Mutating a minibinder against a THAP4-like beta-barrel

The starting design was a helical minibinder of 70 residues, modelled with its first and third helices lying across the strands of its target, a bacterial THAP4-like heme-binding beta-barrel domain-containing protein. None of the binders here was made or tested, and all structures and binding effects are predictions.

Target sequence: MAHTFLLEPGRWAMQGNWLERNGMPISVKGMTLVAWNRDNWFTMATKLIFPGSDRSEISLQYKGRLHEGERQYTFLLQHNILGQVEGEGWIGLDTIVQRYWVIGDRQRRSGFETLHRISEDRYYLSSGILAGHFLTNTMEVSLERQST

Starting binder sequence: NSSDDDFDKQEYLQNLINAFRQMVKDEGDEETRRLLEDMEEVKRRSPGMSLFEAVDRLFELFDEWEARRQ

Modelled complex:
């Protein structure tokens, strides 16, 4: 089965939890929009909000490249909290795994995400952000493809 | 042309707007036309905005449009 997230244009609703070391889980909602250019370049935008919390939203703006038939992509990410980020992703059989690192960051911040394909229209995402060698937060969300 | 560390904001926004246009292409009403025109206006005004502000405005416009159509 071919992946639909990222590899096809689409809009995905996100719902789940944001977790930090010393707090109750925080509800998170979001949307990711994926668009493709004709030269193996994708544009992807994600907005995350925290309903019922005063926490600021997170905005992720990706520009990446994946050649048709390849299993590895690279990307640049403008992250409203972390700044400028670069990373790579690997397209597995039932997963998409990516990691990224903040460019020129003295705190050596980085992150990872794993997407698990549930169905044509559903993925589950698990992610974490590190400062140096220590996790600062994780996130677990479901993604559901939107028809309109 | 651009370096690997630069985003062309106008191109980035146009790619997002084109994606929204495809999502609503079967809606032929005036509110949908206005949504897309408002998004193009965000792009035209984006030199005075950060990329994050401009993209946030696109998402807000879509959310408002979607809420009115429920």

Binder F7, in the loop before helix 1, rested on target Q61, Y62, K63, L76 and Q78. Along helix 1, Y12, N15, L16, A19, F20 and M23 ran from target Q61 past T43 to L33 and R11. From helix 3, L51, F52 and V55 gathered around target Q61, F59 lay over M31, A45 and K47, and D56 and E66 formed salt bridges with K47 and R11, respectively. Each step mutated the best binder so far, called the reference, and was compared with it.

In step 1, the binder was given Y12Q+F52P and was predicted to bind far worse. Y12 had packed on target T43 and Q61, with hydrogen bonds to Q61 and the backbone of M44 and Y62. F52 had covered target S59, Q61 and Q78 through N80. The variant could not be placed reliably on the target. Both rings were gone, and proline can also disrupt a helix, so either mutation could have been responsible. The starting design remained the reference.

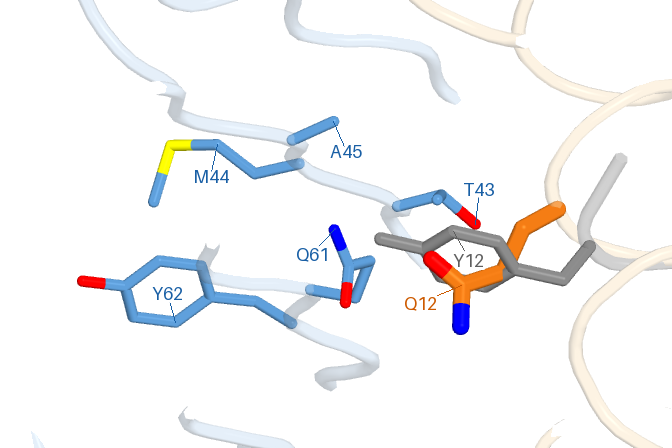
Y12Q beside target T43, M44, A45, Q61 and Y62, with the old side chain in gray, the new one in orange and target residues in blue. The close-ups each come from a single predicted structure, whose polar contacts are dashed; the text goes by what most predictions agree on, which may be fewer bonds.

Step 2 tried F7R, which appeared to hurt predicted binding severely. The phenylalanine had lain across the target patch of Q61, Y62, K63, L76 and Q78, whereas the arginine variant had no convincing bound arrangement. A flexible, charged side chain was probably a poor substitute for a flat nonpolar ring there, and F7 stayed.

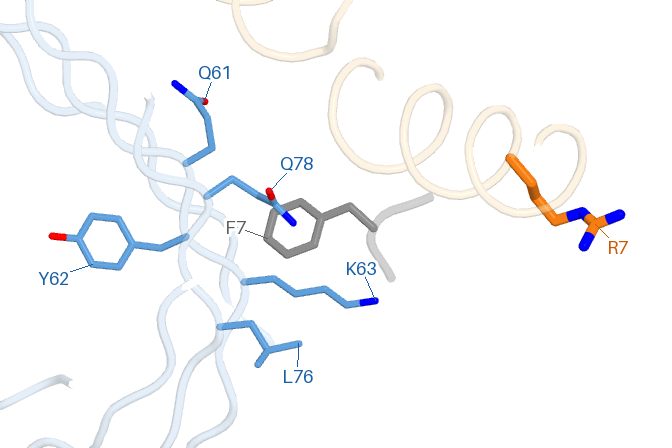
F7R, laid onto the earlier design's pose, with target Q61, Y62, K63, L76 and Q78.

With D63E in step 3, the predicted affinity rose. The aspartate in helix 3 had made no lasting contact with the target, and the longer glutamate only grazed target M31. So light a touch hardly explains the gain, although glutamate generally suits a helix better than aspartate does. This variant became the reference.

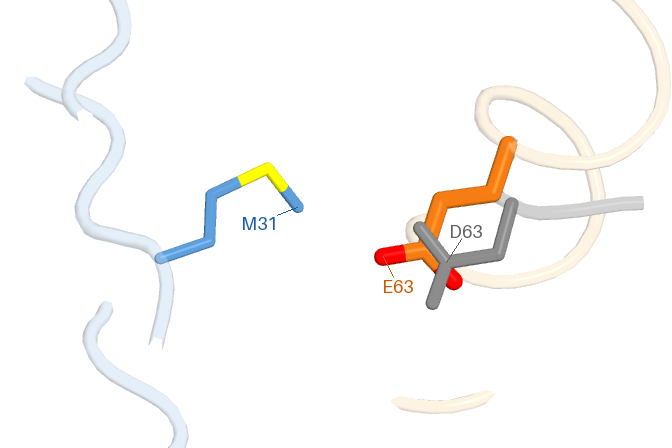
D63E with target M31.

Carrying F7Q in step 4, the binder was expected to attach far less firmly. The glutamine kept no stable hold on the patch around target L76 that the ring had covered. Elsewhere, binder N15 lost its hydrogen bond to target N37, while the backbone of L51 gained one to target Q61. Since neutral glutamine and charged arginine had both fared badly, the missing ring was the likely common cause. The mutation was dropped.

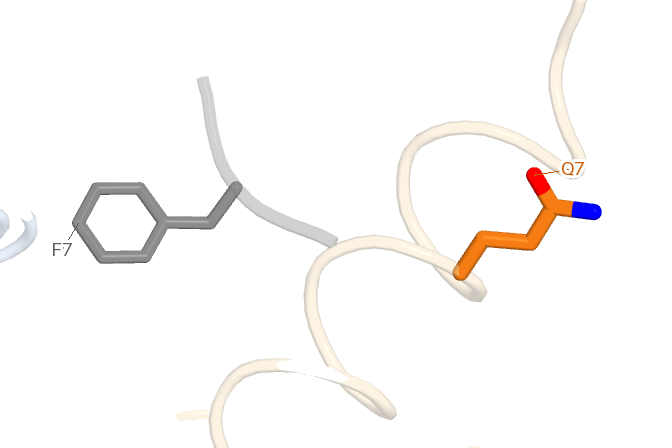
F7Q, with the old binder laid onto the new pose and no target residue near enough to draw.

Given L16E in step 5, the binder was predicted to bind much worse. In the reference, this helix 1 leucine sat against target L33, T43 and A45, and with glutamate the complex could no longer be modelled with confidence. Burying a carboxylate against a largely nonpolar surface would cost it its water with little in return. L16 was retained.

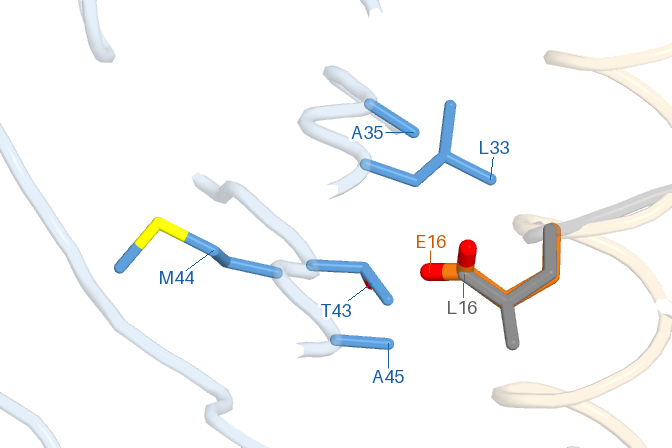
L16E, laid onto the earlier design's pose, with target L33, A35, T43, M44 and A45.

Step 6 tested N15H+A19F, which seemed to do great harm to predicted binding. Histidine preserved the asparagine's packing on target N37 and T43 and its hydrogen bond to T43, but not the one to N37. Where A19 had touched only target L33, phenylalanine also reached P9, G10, R11 and A35, and binder M23 lost contact with L33. Wider contact had not meant a better fit. Crowding by the ring and the lost hydrogen bond were both plausible causes, and neither mutation was kept.

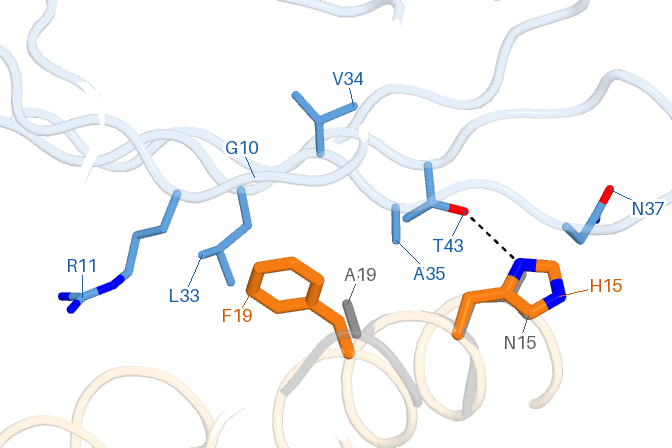
N15H+A19F with target G10, R11, L33, A35, N37 and T43.

With E27H+F59I in step 7, the computed affinity went up. E27, in the loop after helix 1, had held no regular contact, whereas histidine hydrogen-bonded to the backbone of T148, the target's terminal residue. In helix 3, isoleucine kept the phenylalanine's contacts with target M31 and K47 but gave up L33 and A45. The new hydrogen bond was an appealing explanation, though this step alone could not divide the credit. Both mutations entered the reference.

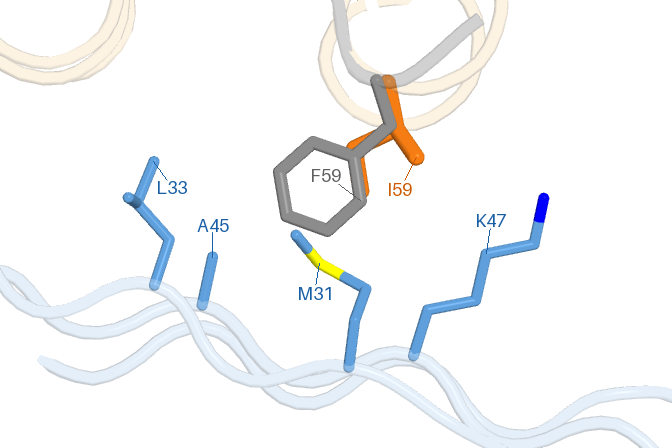
F59I with target M31, L33, A45 and K47.

Carrying Y12F+S50T in step 8, the binder was expected to attach about as firmly as before. Without the tyrosine hydroxyl, position 12 lost its hydrogen bonds to target M44, Y62 and Q61, along with its packing on Y62, yet the ring still lay on T43 and Q61. Loop position 50 had no persistent contact as serine or threonine. The ring seemed to matter more than its hydroxyl, and the reference was unchanged.

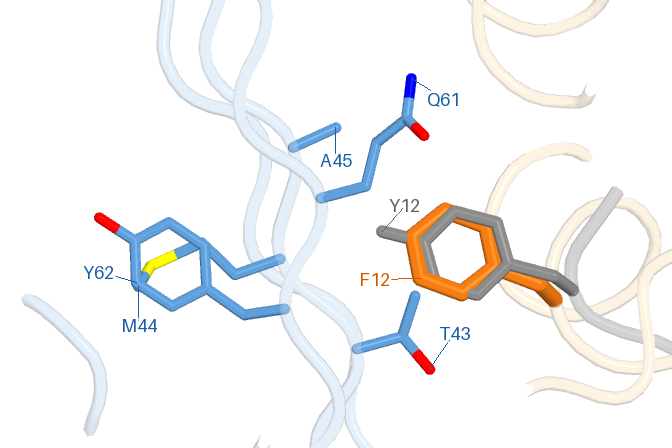
Y12F with target T43, M44, A45, Q61 and Y62.

In step 9, the binder was given the reversal I59F and was predicted to bind much the same. Phenylalanine regained target A45 in addition to the M31 and K47 that isoleucine touched. Because either hydrophobic side chain served, the gain in step 7 most likely came from E27H. The reference kept I59.

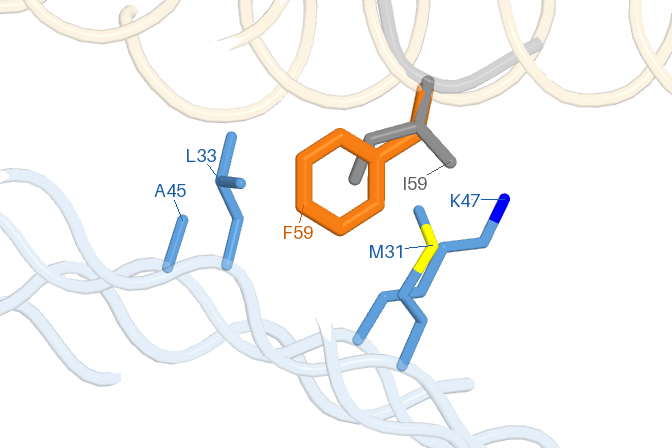
I59F with target M31, L33, A45 and K47.

Step 10 tried M23Q, which appeared to help predicted binding. The methionine in helix 1 had packed on target R11 and L33. Glutamine left L33 but stayed against R11 and hydrogen-bonded to it, while its backbone bonded to target T148. Elsewhere, binder E11 gained a salt bridge with target R38, and I59 slipped off target M31. An amide can accept a hydrogen bond from arginine, so it probably suited this polar edge better than methionine. M23Q joined the reference.

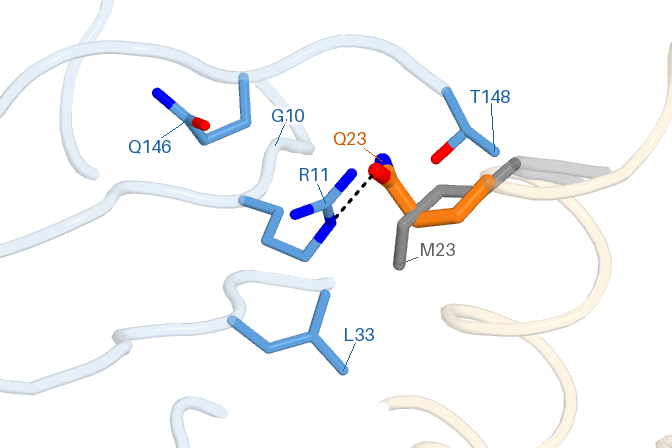
M23Q with target G10, R11, L33, Q146 and T148.

With Q22E+I59F in step 11, the predicted affinity stayed about level. Position 22 in helix 1 did not engage the target in either form. Isoleucine had by now touched only target K47, and phenylalanine added M31 and A45. Meanwhile the bridge from binder E11 to R38, the hydrogen bond from Y12 to Q61 and the packing of L51 on Q78 disappeared. These gains and losses may have been minor or may have cancelled, and the reference stood.

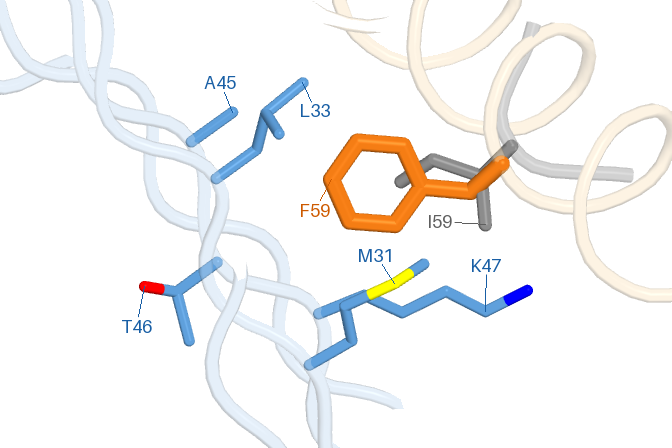
I59F with target M31, L33, A45, T46 and K47.

Carrying Y12F alone in step 12, the binder was expected to hold on with about equal firmness. The ring again stayed on target T43 and Q61 while losing its hydrogen bonds and its contact with Y62. Binder E11, N15 and L51 also lost their bridge to target R38, packing on N37 and packing on Q78, respectively. This isolated the hydroxyl as dispensable in the model, perhaps because its hydrogen bonds only repaid the cost of leaving water. With nothing gained, Y12 stayed.

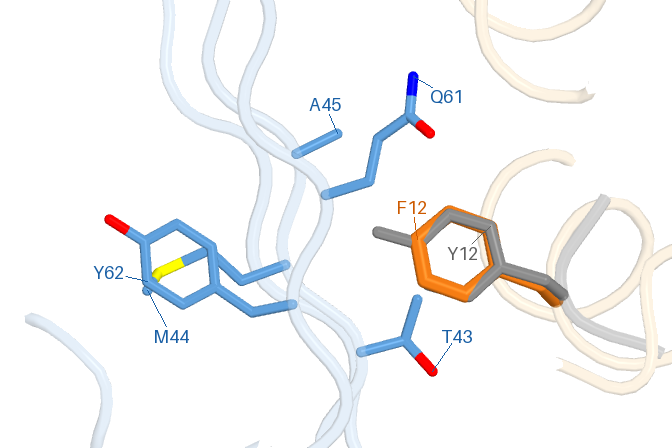
Y12F with target T43, M44, A45, Q61 and Y62.

Given L16I+Q23K in step 13, the binder was predicted to bind far worse. L16 had rested on target T43 and A45, and Q23 had bonded to R11 and T148, but no dependable complex emerged for the variant. Lysine would put a positive charge beside target R11, and isoleucine, branched close to the backbone, might fit the leucine's place poorly. The two effects could not be separated, and both mutations were discarded.

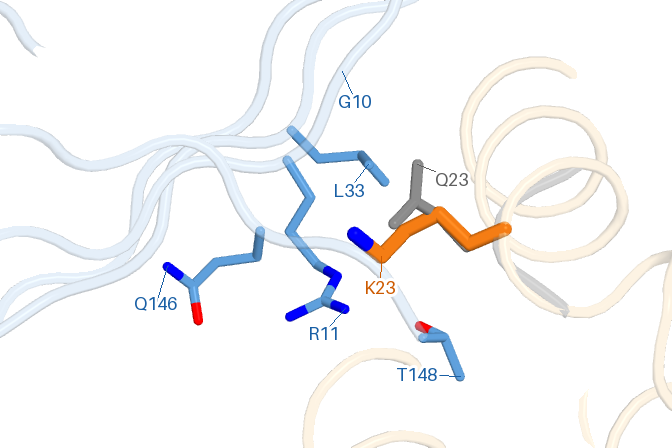
Q23K, laid onto the earlier design's pose, with target G10, R11, L33, Q146 and T148.

Step 14 tested I59F on its own, and it looked neutral for predicted binding. The ring again extended the contact from target K47 to M31 and A45, and binder E63 formed a salt bridge with K47. Against that, binder E11 lost its bridge to R38, Y12 its bond to Q61 and N15 its packing on N37. Extra bulk at position 59 brought no net benefit, so isoleucine remained.

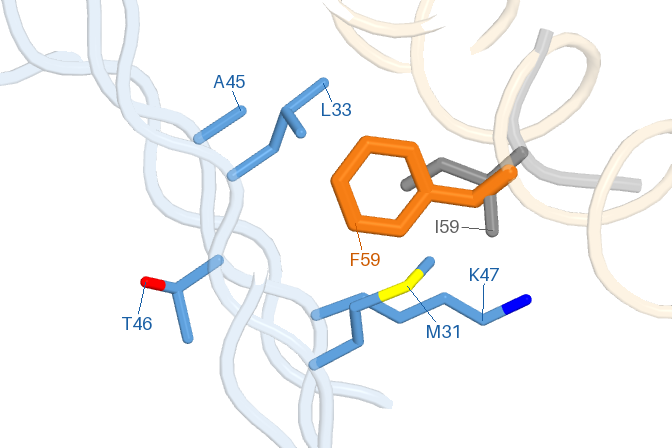
I59F with target M31, L33, A45, T46 and K47.

With Y12F+F20Y in step 15, the computed affinity hardly moved. F12 kept to target T43 and Q61 without the tyrosine's hydrogen bonds, and Y20 in helix 1 lay on target L33 as F20 had. The backbone of binder D6 bonded to target K63 and I59 regained M31, while E11 lost R38, L51 lost Q78 and N15 lost its bond to N37. Both positions seemed to accept either ring, and the reference was left as it was.

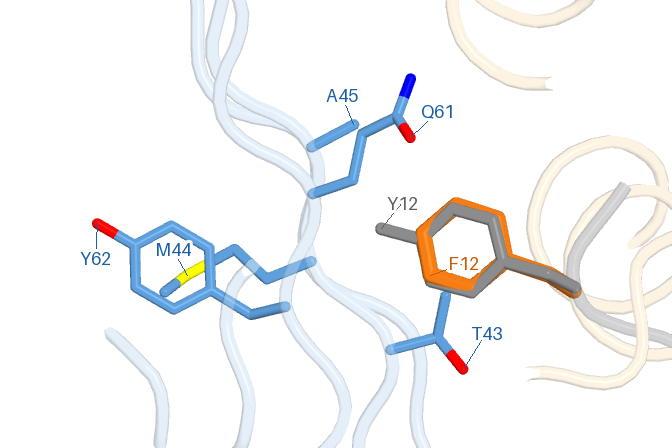
Y12F with target T43, M44, A45, Q61 and Y62.

Carrying S50T in step 16, the binder was expected to attach about equally firmly. Neither serine nor threonine in this loop made sustained contact with the target, so the mutation was not adopted. The bridge from binder E11 to target R38 vanished once more without apparent cost, which suggested that it contributed little.

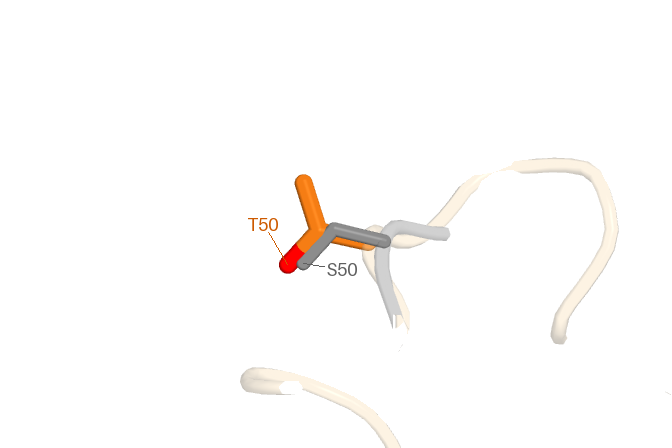
S50T, with no target residue near enough to draw.

The best design overall was the reference from step 10, carrying M23Q+E27H+F59I+D63E. It was predicted to bind far better than the starting design, through a confidently modelled interface.

Final binder sequence: NSSDDDFDKQEYLQNLINAFRQQVKDHGDEETRRLLEDMEEVKRRSPGMSLFEAVDRLIELFEEWEARRQ

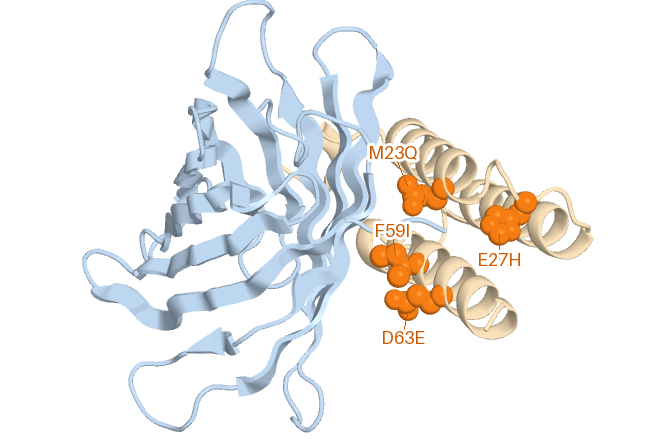
The final complex, with the target in pale blue, the binder in pale orange and the side chains changed from the start, M23Q+E27H+F59I+D63E, as orange spheres.

Against this target, the predictions favored a nonpolar core with polar partners at its edge. The core called for binder F7 on the patch from target Q61 to Q78, leucine at position 16 over T43 and A45, and tyrosine or phenylalanine at position 12. Position 20 accepted either of those rings, and position 59 either isoleucine or phenylalanine. At the edge, the predictions preferred glutamine at 23 beside target R11, probably histidine at 27 beside T148, and glutamate at 63 for less clear reasons. The salt bridges from binder D56 and E66 persisted in the final design but were never tested.

The clearest things to avoid were arginine or glutamine at position 7 and glutamate at 16. Y12Q+F52P, N15H+A19F and L16I+Q23K were strongly disfavored only as pairs, so keeping binder F52, N15 and the small A19 was the cautious reading.